Target, a BrnT family toxin from Bacteria (possibly one domain of it): MLKGELEIDGLFEWWSDKNEANIKKHHYSFKEVEKIFNDPYFYEIYDIEHSDEEQARYFGLGIIEEKCLVLQVSYTEEERIHIITARDATPKEREVYFERLRRAYC
Starting binder, a nanobody of 118 residues: QVQLQESGGGLVQAGGSLRLSCAASGTSRRIWYMGWYRQAPGKEREFVATITILGGTLYADSVKGRFTISRDNAKNTVYLQMNSLKPEDTAVYYCAVSLKPSGEDLYWGQGTQVTVSS

Predicted structure:
């Protein structure tokens, strides 16, 4: 499959075809997902399965304050945050996010 | 690499105010978190406040409503406005920064003394 274009938005970047696929599959655009990185409780988890010596890959758990929804984002970081996918957190991931903070679910 | 220059500490009477500053240099990378920790004599270093590069803030419960954190991204400088100071706020205040969205791998300043007298 052909890659889309590299889209750059400040601190963030992504491939346009990945963004389009994410909207279709998970119903989030990467643009709206950027704000979970503003969550001071954002929780980064190293993705050992997809990381290698050349590039570290991460999962992040963060909340959109106005929606009270925990999202899971997959990304890499070098010059910018390169967003790969974003979706709702699973119930287990939601538990991890809130248990770490000793916080009731919204 | 990352170098942190703190200023603004001192002696102040209870109920007074101080403003701490910390300038970061020595890196071309974006600084995702800038924040403050403190350590009182005989106690562990504790979190005070942090601010993300996007402006999101977090405060320790003990300082909410009294302290305000802010940053100037153009100057890579973080500020802590401390109002309604109490003797319990007496501590060495440390600037800390992270270059990661995770807030891990903190770089630390040398600390500045804040003393609040009765």
């Amino acid at each position: 499959m052909l890659k889309g274009e590299l889209e750059i938005d400040g601190l963030f970047e992504w491939w346009s075809d990945k963004n389009e696929a994410n909207i279709k599959k998970h119903h989030y655009s990467f643009k709206e997902v950027e704000k979970i990185f503003n969550d001071p409780y954002f929780y980064e988890i190293y993705d050992i399965e997809h990381s290698d010596e050349e590039q570290a890959r991460y999962f992040g758990l963060g909340i959109i304050e106005e929606k009270c929804l925990v999202l899971q984002v997959s990304y890499t970081e070098e010059e910018r945050i390169h967003i790969i996918t974003a979706r709702d957190a699973t119930p287990k991931e939601r538990e991890v996010y809130f248990e770490r903070l000793r916080r009731a679910y919204c | 690499q990352v170098q942190l220059q703190e200023s603004g500490g001192g002696l102040v009477q209870a109920g007074g105010s101080l403003r701490l500053s910390c300038a970061a240099s020595g890196t071309s990378r974006r600084i995702w978190y800038m924040g403050w920790y403190r350590q009182a004599p005989g106690k562990e270093r504790e979190f005070v406040a942090t601010i993300t590069i996007l402006g999101g803030t977090l405060y320790a419960d003990s300082v909410k409503g009294r302290f305000t954190i802010s940053r100037d991204n153009a100057k890579n400088t973080v500020y802590l406005q401390m109002n309604s100071l109490k003797p319990e706020d007496t501590a060495v205040y440390y600037c800390a920064v992270s270059l990661k969205p995770s807030g891990e791998d903190l770089y630390w300043g040398q600390g500045t003394q804040v003393t609040v007298s009765s």

BrnT proteins are the toxin halves of bacterial toxin-antitoxin pairs. The site on this one mixes greasy, aromatic and charged surface. L11, F12, F37 and I81 form a hydrophobic patch; N38, D39, P40 and Y41 form a more polar edge; F42, Y43, E44, Y58, Y75 and E77 bring aromatic rings and negative charge. E79, R80, R100 and Y105 complete the site. The structures and the binding effects given here are all computed predictions; none has been measured.

Binder residues are numbered sequentially along the chain shown, not by an antibody scheme. In the starting model, CDR1 places R30 and W32 near L11, with W32 also on F37 and I81, and Y33 on P40. CDR2 runs along N38 and P40, with I53 and L54 reaching the hydrophobic patch. CDR3 sets P101 against F42 and E77, and S102 against E44. This starting design is the first reference, and each variant is compared with the reference of the moment.

Q: The first variant carries three substitutions: Y33->F in CDR1, G55->S in CDR2 and L99->V in CDR3. In the reference, Y33 packs against the target's P40, while G55 and L99 make only slight contact with N38 and E77. What happens?
A: The variant is inferior by the score, so the reference stays. The model settles on no dependable placement for the three new residues, so there are no new contacts to interpret. Nor can the loss be assigned to any one of the three.

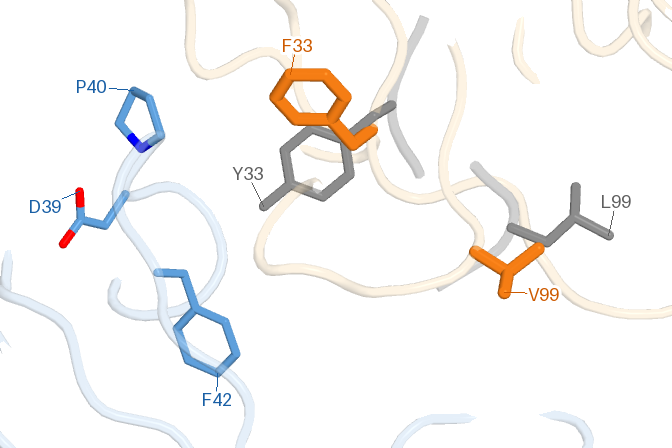
Close-up of Y33->F and L99->V near the target's D39, P40 and F42, with the old side chains in gray, the new ones in orange and the target's residues in blue. The close-ups each come from a single predicted structure, whose polar contacts are dashed; a bond that most other predictions lack is treated as absent in the text.

Q: G56, in CDR2, uses its backbone to hydrogen-bond the target's N38. How does G56->Q fare?
A: This is a poorer predicted binder, and the reference is unchanged. The glutamine has no reliably modelled position. A long side chain may be hard to fit where glycine lies close to the target, but that is only an inference.

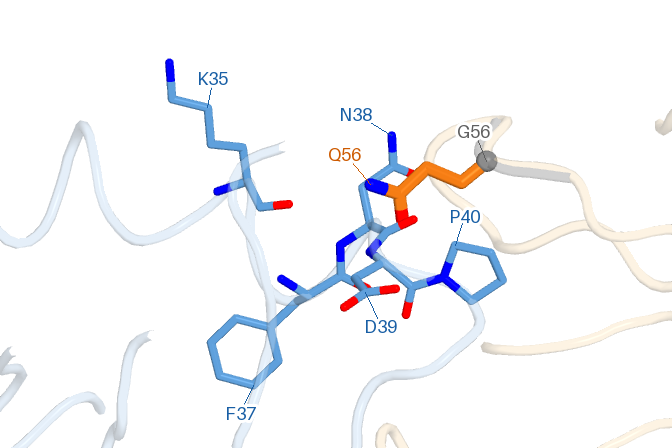
Close-up of G56->Q, laid onto the earlier design's pose, with the target's K35, F37, N38, D39 and P40.

Q: L58, near the end of CDR2, packs on the target's P40 and Y41. What does L58->E do?
A: The predicted effect is negative, and the reference is kept. No trustworthy pose emerges for the glutamate. A likely reason is that a charged side chain is a poor replacement for a greasy one against proline and an aromatic ring.

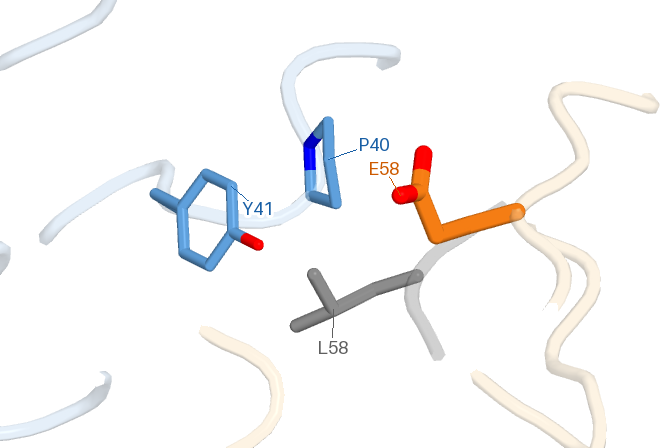
Close-up of L58->E with the target's P40 and Y41.

Q: G55 makes slight contact with the target's N38. Here it changes alone, G55->A, adding a single methyl group. Is that tolerated?
A: By the score this variant is inferior, and the reference holds. The alanine's placement is uncertain in the model, so the contacts do not explain the result. Little spare room beside N38 is one possibility.

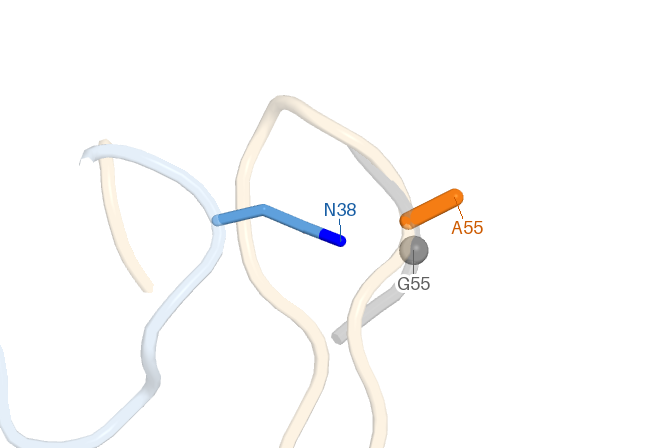
Close-up of G55->A with the target's N38.

Q: Y33 packs on the target's P40. What follows from Y33->N, which swaps a large aromatic ring for a small polar side chain?
A: The modelled interaction gets much stronger, and this variant becomes the new reference. N33 itself touches the target only lightly, at Y105. The larger change is around it: F47 of the framework, T50 and L58 now all pack on Y105. Perhaps the smaller side chain leaves space for that tyrosine among its neighbours.

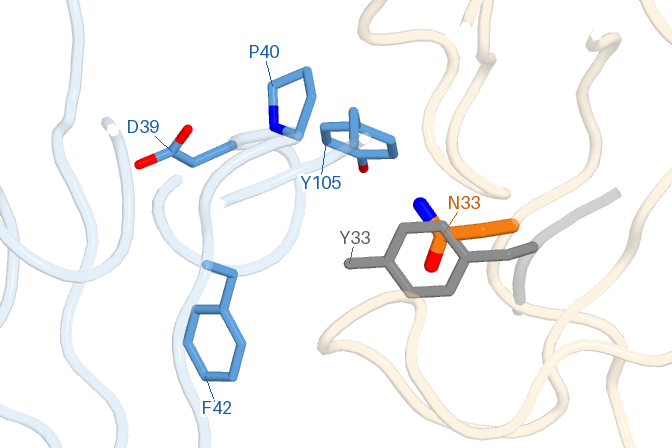
Close-up of Y33->N with the target's D39, P40, F42 and Y105.

Q: P101, in CDR3, now packs on the target's F37 and F42. What does P101->V do?
A: It is a far poorer predicted binder, so the reference stays. Yet V101 looks well occupied: it packs on F37, F42, E77 and I81, and its backbone hydrogen-bonds E77. Elsewhere, F47, T50 and L58 all lose Y105, and the binder's E104 comes close to E44, which has the same charge. Those changes may outweigh the local gains.

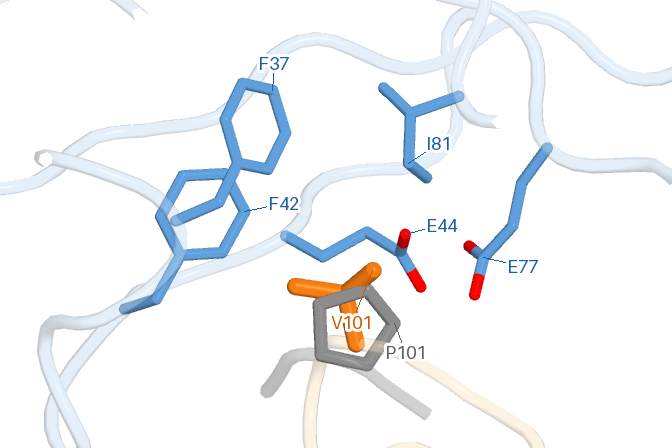
Close-up of P101->V with the target's F37, F42, E44, E77 and I81.

Q: I53, in CDR2, packs on the target's L11. What happens with I53->T?
A: The predicted effect is strongly negative, and the reference does not move. T53 only grazes L11, and the hydrogen bond from R30's side chain to the backbone of E79 disappears. Threonine is smaller and more polar than isoleucine, which probably suits a leucine less well.

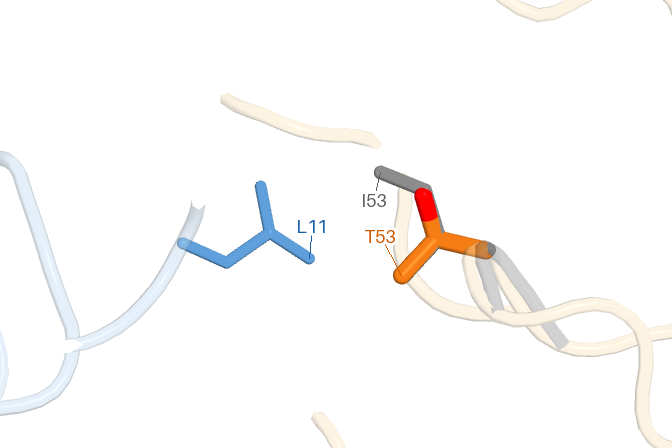
Close-up of I53->T with the target's L11.

Q: T52 hydrogen-bonds the target's N38 through its side chain and also packs on P40. T52->V keeps a similar size but gives up the hydroxyl. Better or worse?
A: Superior by the score, and the variant becomes the reference. V52 packs on both N38 and P40, and the backbone of G55 gains a hydrogen bond to N38. That new bond may make up for the lost one, though the contacts do not fully account for a gain.

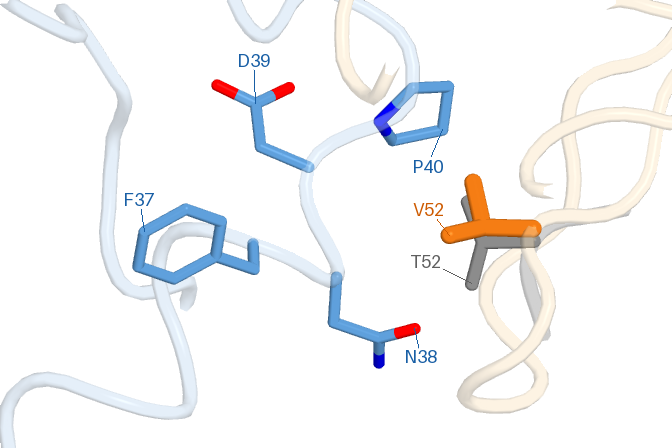
Close-up of T52->V with the target's F37, N38, D39 and P40.

Q: Three substitutions come together: T50->M and T57->V in CDR2, and P101->W in CDR3. T50 packs on the target's Y105, T57 lightly touches P40, and P101 packs on F37 and F42. What is the result?
A: The modelled interaction gets much weaker, and the reference is retained. W101 does reach F37, F42, E44 and I81, but M50 leaves Y105 for P40. R30 loses L11, W32 loses F37, and G55's backbone bond to N38 is gone. A bulky new side chain may be disturbing its surroundings, but the three effects cannot be separated.

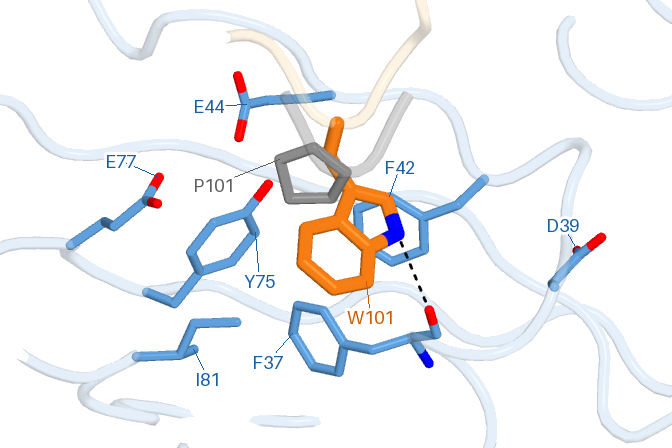
Close-up of P101->W with the target's F37, D39, F42, E44, Y75, E77 and I81.

Q: This variant makes three neighbouring CDR2 substitutions: G56->T, T57->N and L58->I. G56 hydrogen-bonds N38 through its backbone, T57 lightly touches P40, and L58 packs on P40, Y41 and Y105. How does it compare?
A: It is a much poorer predicted binder, and the reference stands. The contacts do not show why. T56 keeps the backbone bond, adds a side-chain hydrogen bond to N38 and packs on N38 and P40; I58 keeps all three of its partners. Only N57 loses its slight contact.

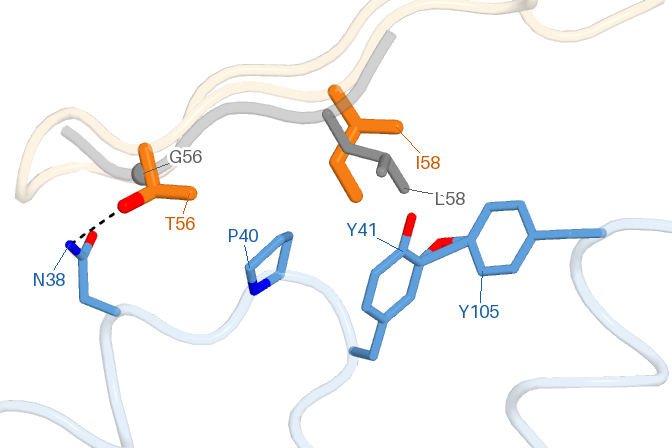
Close-up of G56->T and L58->I with the target's N38, P40, Y41 and Y105.

Q: Now R30->W in CDR1 joins P101->G and S102->W in CDR3. R30 packs on L11 and its side chain hydrogen-bonds the backbone of E79. P101 packs on F37 and F42. S102 packs on E44, and its backbone bonds the target's R100. What comes of the trio?
A: The predicted effect is negative, and large; the reference is unchanged. W30 finds plenty to touch, packing on L11, E77, R80 and I81 and hydrogen-bonding the backbone of E78. But G101 has only light contact with F42 and E44, and W102 keeps the backbone bond while losing its packing on E44. Glycine offers no side chain to cover F37, which may contribute, though no single substitution can be blamed.

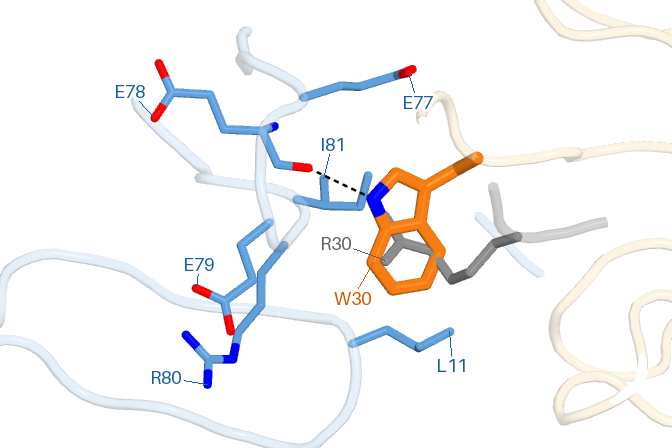
Close-up of R30->W with the target's L11, E77, E78, E79, R80 and I81.

Q: I53->K and L58->F in CDR2 are combined with S102->K in CDR3. I53 packs on L11; L58 on P40, Y41 and Y105; S102 on E44, with a backbone bond to the target's R100. Does the set help?
A: No; it is far inferior by the score, and the reference stays. None of the three new residues is placed with confidence. A charged lysine is an unlikely partner for L11, but the shares of the three substitutions remain unknown.

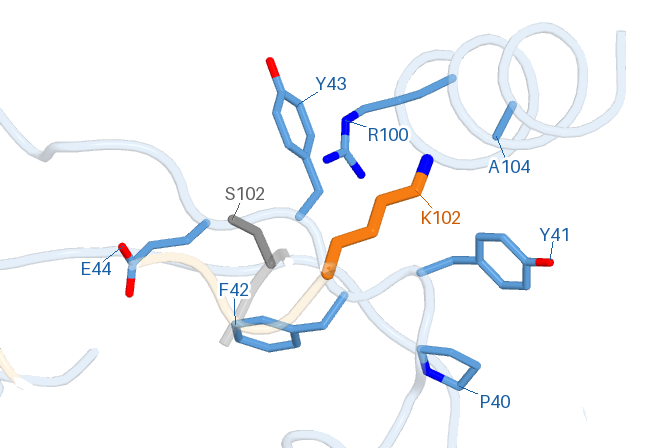
Close-up of S102->K with the target's P40, Y41, F42, Y43, E44, R100 and A104.

Q: W32, in CDR1, packs on the target's L11, F12, F37 and I81. What does W32->V cost or gain?
A: The modelled interaction becomes much weaker, and the reference is kept. V32 has no dependable pose. Valine is far smaller and has no aromatic ring, so it probably cannot cover the same hydrophobic patch.

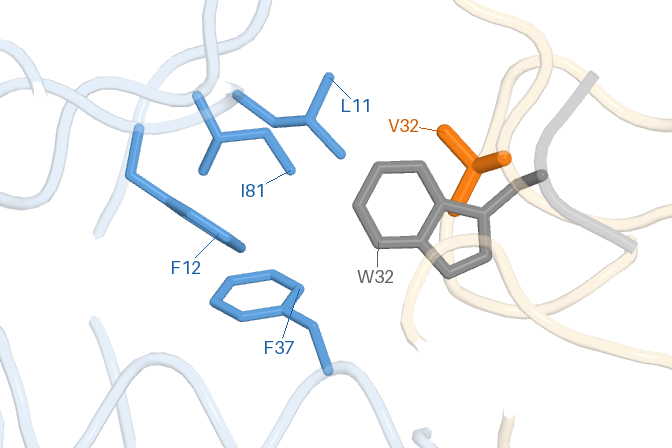
Close-up of W32->V with the target's L11, F12, F37 and I81.

Q: Three substitutions arrive at once: R29->K in CDR1, V52->T in CDR2 and K100->R in CDR3. R29 has no steady contact, V52 packs on N38 and P40, and the binder's K100 lightly touches E44. Where does this lead?
A: To a better predicted binder, which becomes the reference. The binder's R100 forms salt bridges with E44 and E77 and packs on E44 and Y58. T52 regains its side-chain hydrogen bond to N38 and still packs on P40, while K29 remains without steady contact. S102's side chain now hydrogen-bonds the backbones of F42 and E44, though its backbone bond to the target's R100 is lost, as is G55's to N38. The new salt bridges are a plausible source of the gain, but the variant does not isolate them.

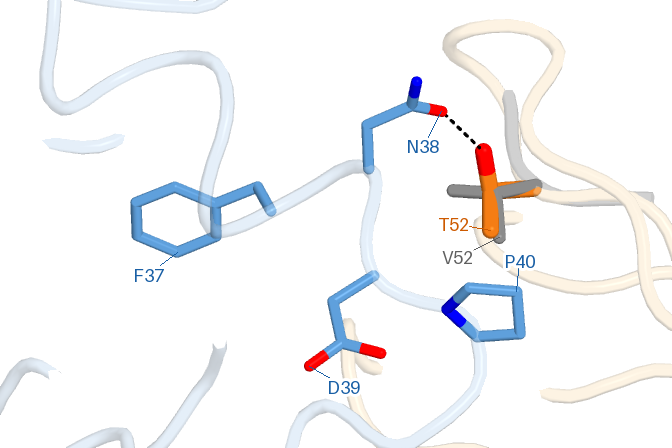
Close-up of V52->T with the target's F37, N38, D39 and P40.

Q: R30->W, L54->N and E104->W are made together. R30 packs on L11 and hydrogen-bonds the backbone of E79; L54 packs on F12, F37 and N38; E104 packs on Y43 and forms a salt bridge with the target's R100. What is the outcome?
A: A far poorer predicted binder, leaving the reference in place. W30 packs on L11, E79 and R80 but lacks the hydrogen bond. N54 retains only N38, and W104 touches Y43 and R100 without a salt bridge. S102's bonds to the backbones of F42 and E44 also vanish, as does T50's contact with Y105. Lost hydrophobic cover and lost charge pairing may both matter, in unknown proportion.

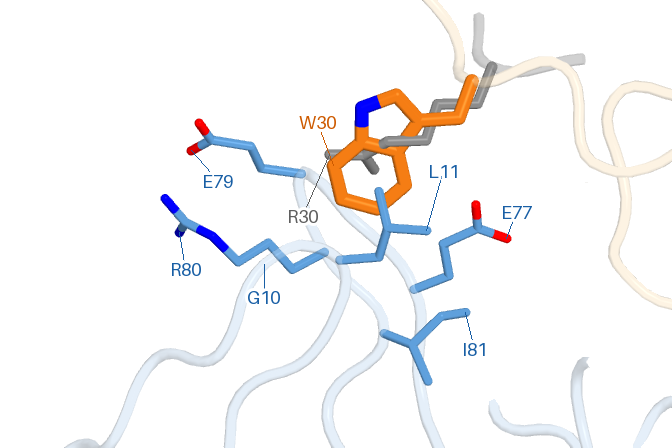
Close-up of R30->W with the target's G10, L11, E77, E79, R80 and I81.

Q: P101 packs on the target's F37 and F42, close to the acidic E44 and E77. What does P101->K do on its own?
A: The predicted effect is negative, and the reference stays. K101 gains salt bridges with E44 and E77 and packs on F37, F42, Y75 and I81. Meanwhile I53 loses L11, and the binder's R100 no longer packs on E44 or Y58. Since R100 already pairs with both acids, a second positive charge there may add little.

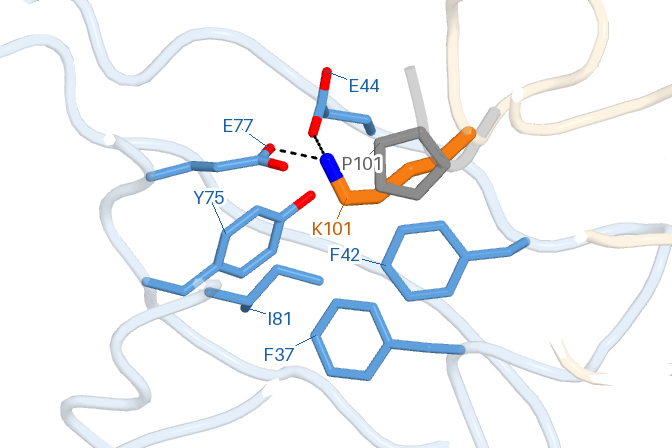
Close-up of P101->K with the target's F37, F42, E44, Y75, E77 and I81.

The best design overall is therefore the last reference, the variant that brought in R29->K, V52->T and K100->R. It differs from the start by R29->K, Y33->N and K100->R, since position 52 has returned to threonine. It is predicted to bind far better than the starting design, and its modelled interface is confident.

Final binder: QVQLQESGGGLVQAGGSLRLSCAASGTSKRIWNMGWYRQAPGKEREFVATITILGGTLYADSVKGRFTISRDNAKNTVYLQMNSLKPEDTAVYYCAVSLRPSGEDLYWGQGTQVTVSS

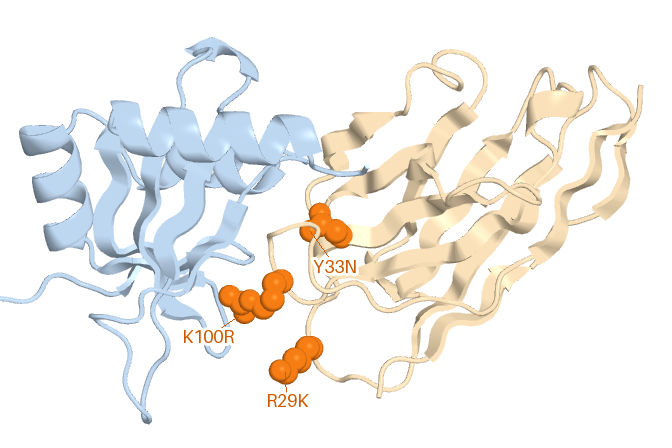
The whole final complex, with the target in pale blue, the binder in pale orange and the side chains that differ from the start as orange spheres.

Q: What does this target want from a binder?
A: The predictions favor a large aromatic side chain at 32 over the patch of L11, F12, F37 and I81, and a greasy one at 53 against L11. Leucine at 54 covers F12 and F37, though its replacement was tested only in company. At 58, leucine suits P40, Y41 and Y105; glutamate alone is unfavorable, while isoleucine and phenylalanine appear only in losing combinations.

Near N38, glycine is favored at 55 and 56, where even alanine at 55 scores worse. Position 52 accepts threonine or valine, and which is better remains open. At 33, small, polar asparagine is strongly favored over tyrosine, alongside new contacts to Y105.

In CDR3, proline is favored at 101: valine and lysine each lose alone, and tryptophan and glycine lose in combinations. Arginine at 100 suits the acidic pair E44 and E77, and glutamate at 104 suits the target's R100, though neither was tested alone. The same caution covers arginine at 30 and serine at 102, whose replacements lose only in groups. The things to avoid are charge against the greasy patch, bulk beside N38, and judging a substitution by its own new contacts while ignoring what its neighbours lose.